Designing a minibinder for a greasy patch ringed by arginines

The site on this target poses two chemical problems at once. Its exposed aromatic side chains offer a surface to bury, but arginines and an aspartate surround them, so a binder must cover the patch without stranding those charges. The target is an oxidoreductase from Zoogloeaceae, or possibly one domain of it.

Target sequence: MGTVIKINEGIVEDAAQLVPLARWLEWREAGQVPHPGSGVWLEPDDDFDALLPDLDRLTLIAVNFPVFTDGRGYSVARLLRERHGYRRELRAVGDVLRDQLYFMRRCGFDAFALRADQDAELALRAFDDYSVSYQ

Starting binder, 93 residues: QSEKEELEKLYESLAEKMESLAEKLGKKHGKEILEKAKKVIEGEDDEFYELVDELEKIADDDEDAKELAEALIGFYFSFLYQRRKFIEKAKRQ

This is the structural model for those sequences.
Amino acid sequence: MGTVIKINEGIVEDAAQLVPLARWLEWREAGQVPHPGSGVWLEPDDDFDALLPDLDRLTLIAVNFPVFTDGRGYSVARLLRERHGYRRELRAVGDVLRDQLYFMRRCGFDAFALRADQDAELALRAFDDYSVSYQ
Amino acid sequence: QSEKEELEKLYESLAEKMESLAEKLGKKHGKEILEKAKKVIEGEDDEFYELVDELEKIADDDEDAKELAEALIGFYFSFLYQRRKFIEKAKRQ
Repeated sequence: MGTVIKINEGIVEDAAQLVPLARWLEWREAGQVPHPGSGVWLEPDDDFDALLPDLDRLTLIAVNFPVFTDGRGYSVARLLRERHGYRRELRAVGDVLRDQLYFMRRCGFDAFALRADQDAELALRAFDDYSVSYQ
Repeated sequence: QSEKEELEKLYESLAEKMESLAEKLGKKHGKEILEKAKKVIEGEDDEFYELVDELEKIADDDEDAKELAEALIGFYFSFLYQRRKFIEKAKRQ
């Protein structure tokens, strides 16, 4: 995870550590506090209800898109934002293309780690144009 | 030209599955879901957002609605991606 598009920050290099949900839960069960700045990596079929007790202290949740046609991660984002009130960084990762950014933002994502073959500058420019046209 | 045909075949294959789910939901929740799904399948972008919003409201209690929302999202971005790739290839002269 190197290059990330963040709403209101633009394109940044981000080195945050992302741990799978299962490993996060092992740490919590063992009574350990995750390192500051660590985030949780969710697969679309993870039971993220297990993460809800930690939402107030999490600074980064990433949702994986295994393929860009996978529609499950959008509902995860909507639930985290609208039902559970998560207000910190919600990052789309994995097979993320510039075509998805506007809808991802609408669903609650505010950071995007694009697939390696995507041009982040082009994607940000396209995202801004699309947002104006389809507000 | 052959990419346009590939897009149309992919579009038709996914559309058949989504129409079946929309038909089932239309019988349960009203024909408006079916009508909106047909418009999205035909390329009406504005109907996509409204339809997904409606499906998400009932998805906790209706697995067909959850499946249709997920399929519509995947279908829509598959279509947008293929159209963009077609346009980019046409420009690359």

The binder initially engages the site mainly through its third and fourth helices. Each candidate is built on, and compared with, the best design so far, called the reference. All structures and all judgments of binding here are computed rather than measured.

The first candidate is Glu70→Trp/Arg84→Asn, both in helix 4. Glu70 lies against the target's Gly71 and Arg72, while Arg84 pairs with target Asp99 beside the like-charged Arg98. Relative to the reference, this is predicted to be a much poorer binder. No reliable bound arrangement emerges, so the cause is unclear, although tryptophan may be too bulky here.

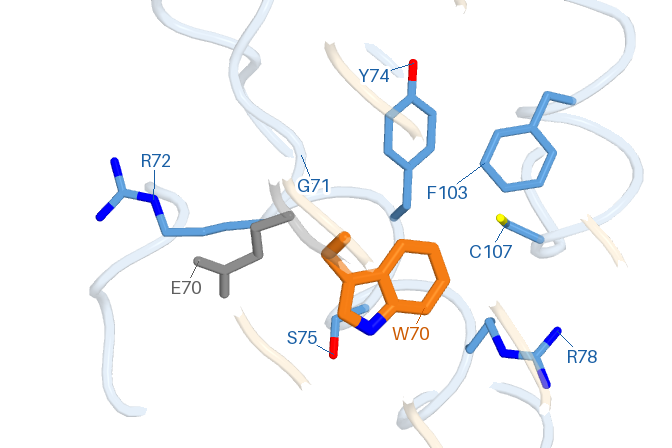
Glu70→Trp near target Gly71, Arg72 and Tyr74, with the old side chain gray, the new one orange and target residues blue. The close-ups each come from a single predicted structure, whose polar contacts are dashed; some don't hold up in repeat predictions, and the text doesn't count them.

Next comes Asp45→Leu/Asp53→Gln/Asp60→Glu/Ile73→Phe. In helix 3, Asp45 grazes the target, Asp53 forms salt bridges to target Arg78 and Arg106, and Asp60 pairs with target Arg83. Ile73, in helix 4, contacts the target's Gly71, Tyr74 and Phe103. The computed call is weakened binding. Glu60 keeps its bridge, but Leu45 and Gln53 make no lasting contact, and Phe73 trades target Gly71 and Phe103 for Cys107. Lost charge pairing and the larger ring are both plausible causes.

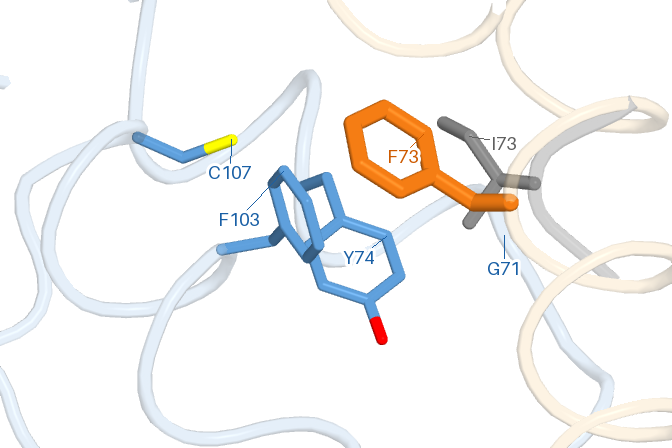
Ile73→Phe with target Gly71, Tyr74, Phe103 and Cys107.

Phe48→Leu/Gly74→Asn changes a helix 3 ring that rests on target Phe103 and a helix 4 glycine that skims target Thr69. With these mutations, the modelled binder appears to bind far less tightly. Both contacts persist, but binder Asp53 loses target Arg106 and sits near the like-charged target Glu82. A smaller residue at 48 or a larger one at 74 may shift how the helices sit.

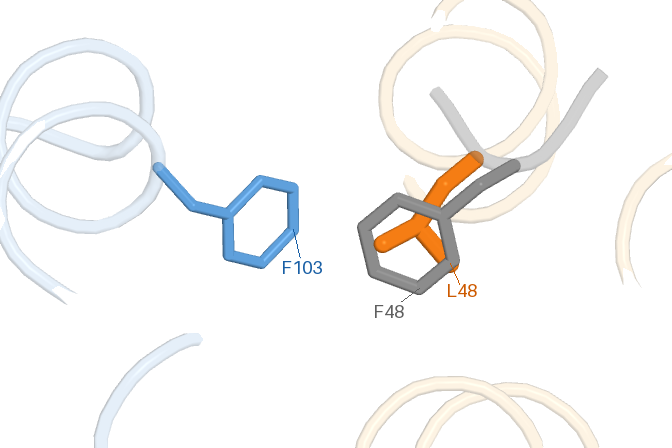
Phe48→Leu beside target Phe103.

In Glu70→Tyr/Tyr81→Phe, the outgoing glutamate touches the target's Gly71 and Arg72, and the outgoing tyrosine, farther along helix 4, touches its Phe68 and Leu97. The predicted verdict is neutral for binding. Both replacements keep the same partners. Position 70 can apparently accommodate a ring, and position 81 seems not to need its hydroxyl.

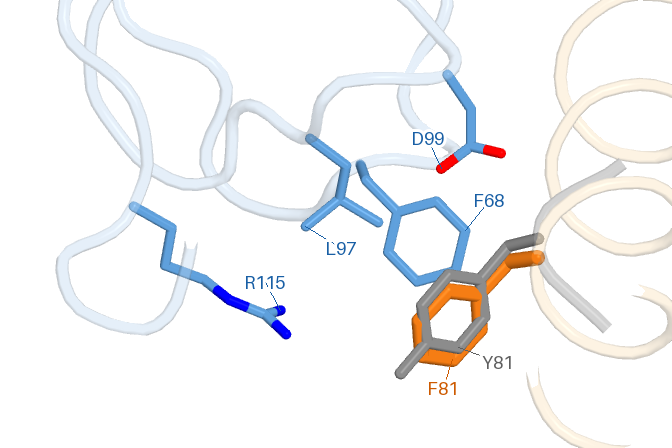
Tyr81→Phe among target Phe68, Leu97, Asp99 and Arg115.

Ser78→Thr/Arg84→Gln alters a helix 4 serine lightly touching target Phe68 and Thr69, and the arginine next to target Arg98 and Asp99. Swapped into the reference, the pair is not expected to alter binding. Thr78 remains peripheral, and Gln84 only brushes the arginine's former partners. Losing a salt bridge may be offset by removing the repulsion from target Arg98.

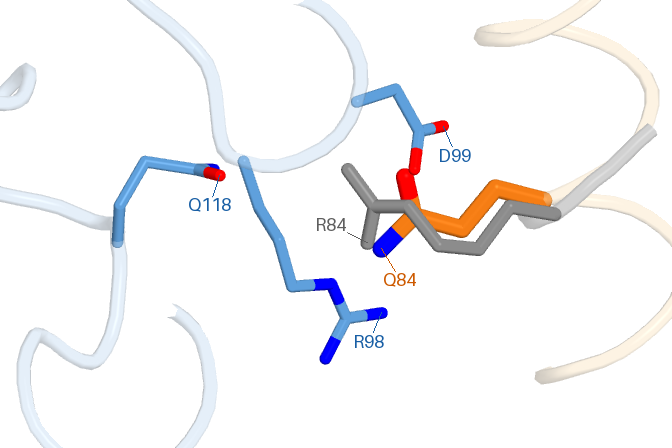
Arg84→Gln near target Arg98, Asp99 and Gln118.

Phe48→Ile/Ile73→His replaces two residues that contact target Phe103, with Ile73 also reaching target Gly71 and Tyr74. The result is predicted to be a far poorer binder than the reference, and its position on the target is too uncertain to read contacts from. Removing one aromatic ring while bringing a polar one to the greasy patch may undermine the core.

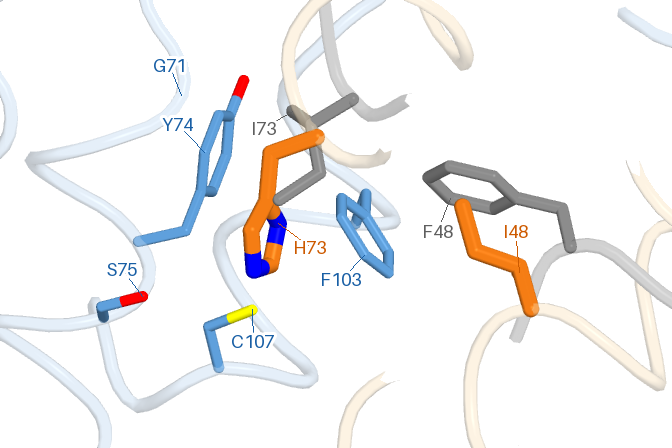
Ile73→His and Phe48→Ile around target Gly71, Tyr74 and Phe103.

Asp53→Leu/Glu56→Asp concerns two acids in helix 3. Asp53 bridges to target Arg78 and Arg106, while Glu56 hydrogen-bonds to target Ser75 and leans on Arg78. Computed binding comes out essentially unchanged. Leu53 just reaches target Arg106, but Asp56 now forms a salt bridge with target Arg78. One acid may be covering for the loss of the other.

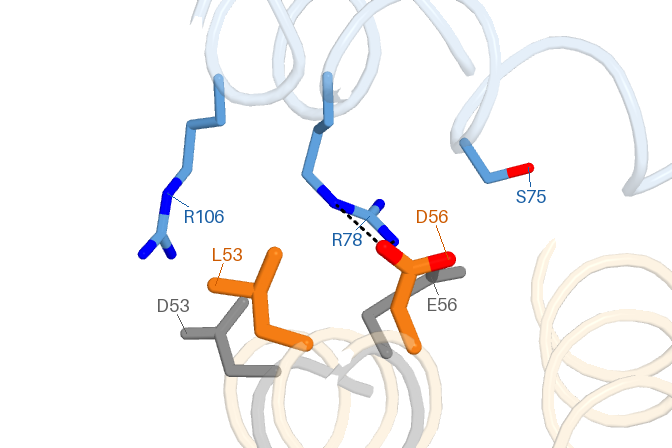
Glu56→Asp and Asp53→Leu with target Ser75, Arg78 and Arg106.

Leu14→Asn/Ile73→Ala/Phe75→Tyr/Ser78→Ala spans helices 1 and 4. Leu14 and Phe75 have no stable target contact, Ile73 meets target Gly71, Tyr74 and Phe103, and Ser78 grazes target Phe68 and Thr69. The modelled binder appears to bind more tightly, and becomes the reference. Ala73 touches only target Tyr74, and the other three make no new contacts. Binder Glu70 gains a hydrogen bond to target Ser75 as Glu56 loses its own. A smaller residue at 73 may let helix 4 settle differently, but no single mutation can be credited.

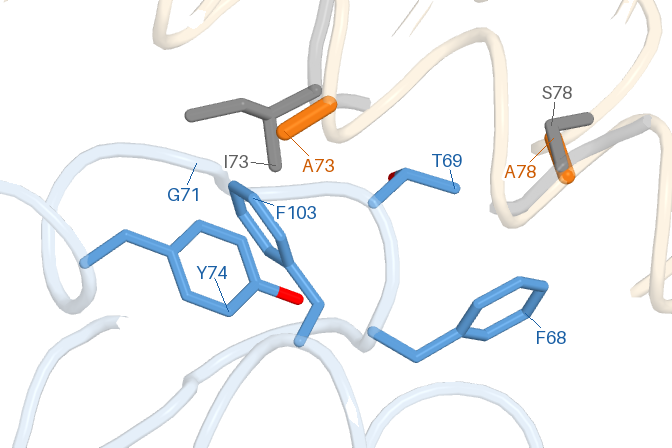
Ile73→Ala and Ser78→Ala near target Phe68, Thr69, Tyr74 and Phe103.

Leu10→Ala/Phe86→Lys changes a helix 1 leucine resting on target Thr69 and a helix 4 phenylalanine with no steady partner on the target. The pair is predicted to stabilize binding and is carried forward. Ala10 still touches target Thr69, while Lys86 stays out of the interface. Binder Asn14 now hydrogen-bonds to the backbone of that threonine, and binder Lys66 meets target Ser75. Trimming position 10 plausibly lets helix 1 approach the target's loop.

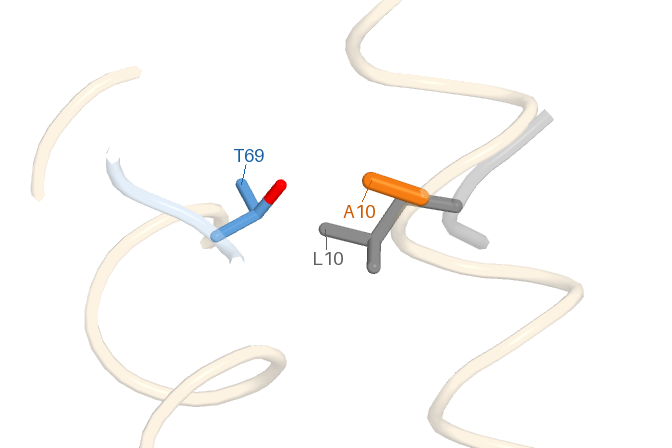
Leu10→Ala beside target Thr69.

Lys38→Glu/Tyr81→Phe combines a charge reversal in helix 2, outside the interface, with a change to the ring on target Phe68 and Leu97. Introduced into the reference, it leaves predicted binding about the same. Glu38 finds no partner and Phe81 keeps both contacts, again suggesting that the ring does the work.

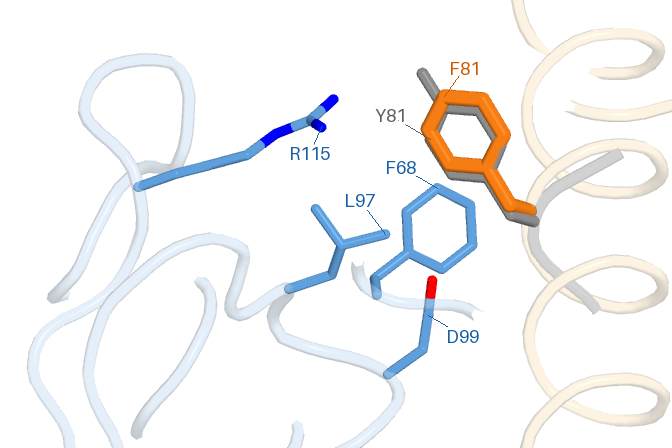
Tyr81→Phe with target Phe68, Leu97, Asp99 and Arg115.

In Tyr11→Lys/Lys66→Glu, the helix 1 tyrosine has no lasting target contact, and the helix 4 lysine lies against target Ser75. This candidate is predicted to be a better binder and becomes the reference. Glu66 keeps that contact, adds a hydrogen bond to the serine and forms a salt bridge with target Arg78. Turning a positive charge negative beside an arginine is the likely reason, although Lys11, still away from the target, could help indirectly.

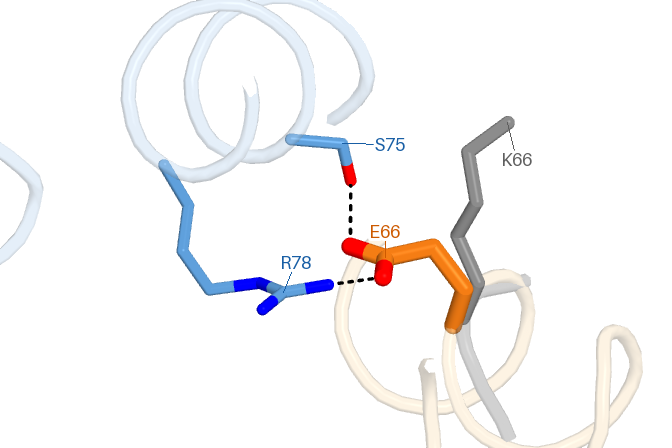
Lys66→Glu with target Ser75 and Arg78.

Ala10→Leu/Asp53→Gln replaces the alanine on target Thr69 and the aspartate now paired with target Arg106 alone. The computation calls binding weakened. Leu10, despite its size, hardly touches the threonine, and Gln53 only skims the arginine. The leucine may hold helix 1 away, and no new salt bridge appears to replace the lost one.

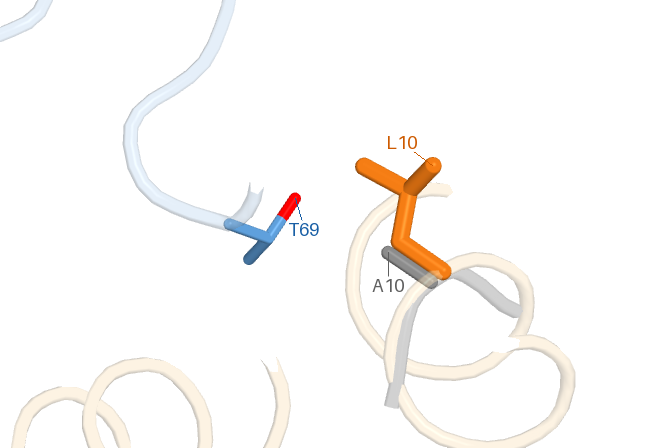
Ala10→Leu beside target Thr69.

Gly30→Ser/Tyr81→Phe changes a loop glycine outside the interface and the tyrosine on target Phe68 and Leu97. In the model, the binder appears to bind just as tightly. Ser30 gains no contact and Phe81 retains both, consistent with mainly hydrophobic packing at this spot.

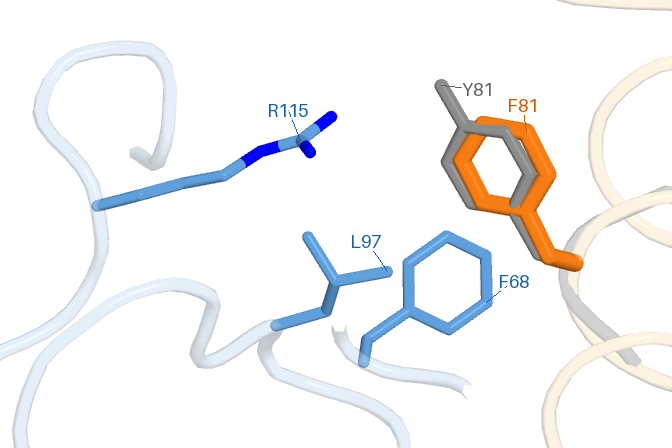
Tyr81→Phe near target Phe68, Leu97 and Arg115.

Gly74→Ala/Glu88→Leu alters the helix 4 glycine that skims target Thr69 and the glutamate that pairs with target Arg98. The predicted effect on binding is destabilizing. Ala74 now presses on the threonine, and Leu88 has no partner. Binder Asn14 loses its backbone hydrogen bond, and binder Asp60 loses its bridge to target Arg83. The added methyl group may wedge the surfaces apart, though the missing charge at 88 could matter as much.

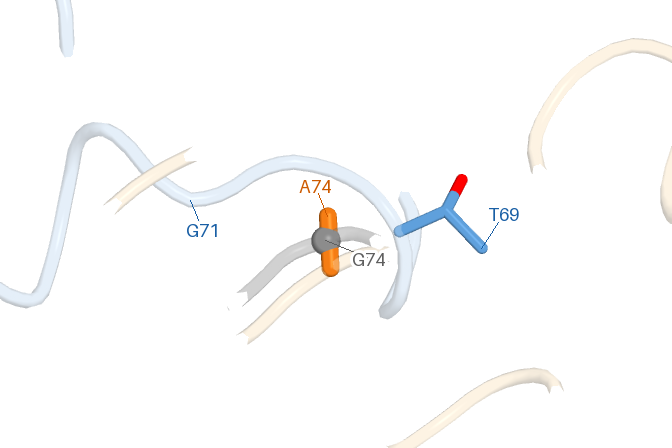
Gly74→Ala beside target Thr69 and Gly71.

Phe48→Leu/Ala59→Pro changes two helix 3 residues, the ring on target Phe103 and an alanine that brushes target Arg78. Swapped into the reference, they are expected to impair binding. Leu48 makes only slight contact with the phenylalanine, and Pro59 has no steady contact. Leucine probably covers the target ring less well, and proline, lacking a backbone amide hydrogen, may distort the helix.

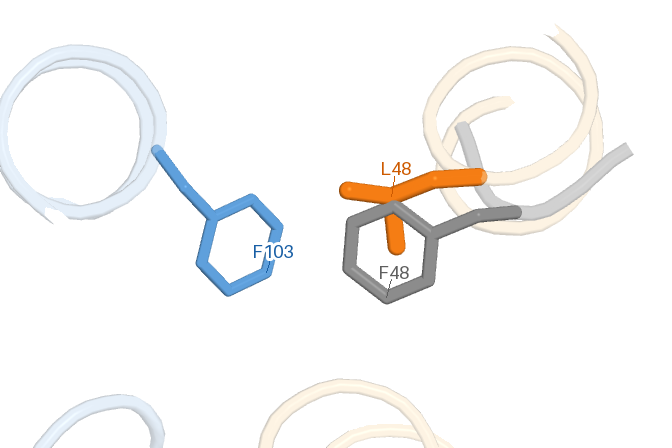
Phe48→Leu next to target Phe103.

Leu7→Val/Asn14→Phe falls in helix 1, where Leu7 rests on target Phe68 and Asn14 hydrogen-bonds to the backbone of target Thr69. Relative to the reference, this is predicted to be a poorer binder. Val7 keeps its contact, but Phe14 has none, and binder Glu66 loses its hydrogen bond to target Ser75 and its bridge to Arg78. A phenyl ring cannot replace the amide's hydrogen bond, and that loss may loosen the wider fit.

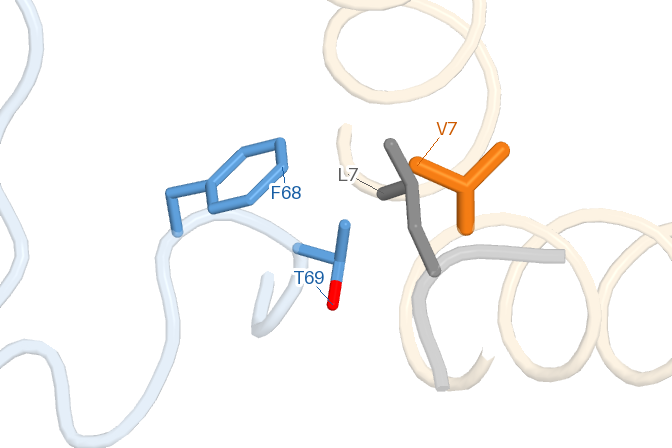
Leu7→Val near target Phe68 and Thr69.

The best design overall is the reference established by Tyr11→Lys/Lys66→Glu. It carries Leu10→Ala/Tyr11→Lys/Leu14→Asn/Lys66→Glu/Ile73→Ala/Phe75→Tyr/Ser78→Ala/Phe86→Lys and is predicted to bind far better than the start, with a confidently modelled interface.

Final binder: QSEKEELEKAKESNAEKMESLAEKLGKKHGKEILEKAKKVIEGEDDEFYELVDELEKIADDDEDAEELAEALAGYYFAFLYQRRKKIEKAKRQ

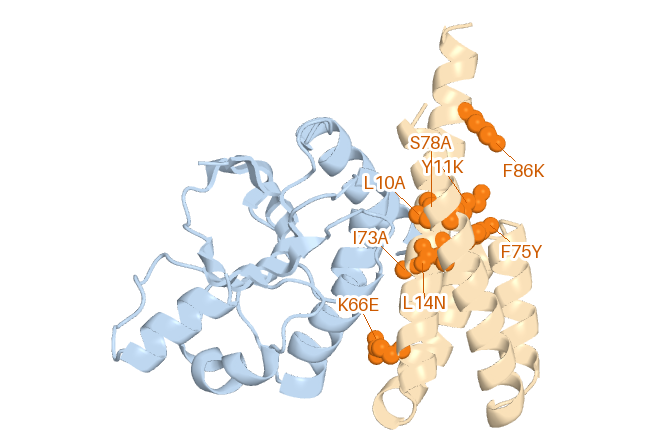
The final complex, with the target pale blue, the binder pale orange and side chains that differ from the start as orange spheres.

For this target, the predictions favor a hydrophobic center, with binder Phe48, Tyr49, Val52 and Phe77 covering target Phe103. Every candidate that replaces Phe48 with an aliphatic residue fares worse, though always alongside another mutation. Target Phe68 is met by binder Leu7 and by a ring at 81, either tyrosine or phenylalanine.

Near the target's Thr69 and Tyr74, the predictions favor small residues: alanine at binder positions 10 and 73 and glycine at 74, with Asn14 reaching the target backbone. Around the rim they favor acids, with binder Asp53 facing target Arg106, Asp60 and Glu66 facing Arg78, Asp60 also reaching Arg83, and Glu88 facing Arg98. Binder positions 70 and 84 accept tyrosine and glutamine, respectively, in the designs where these are tried, but not tryptophan and asparagine together. The changes to avoid, as far as these combined mutations can tell, are rings at 73, added bulk at 10 or 74, proline in helix 3, and removal of a rim acid without a compensating salt bridge.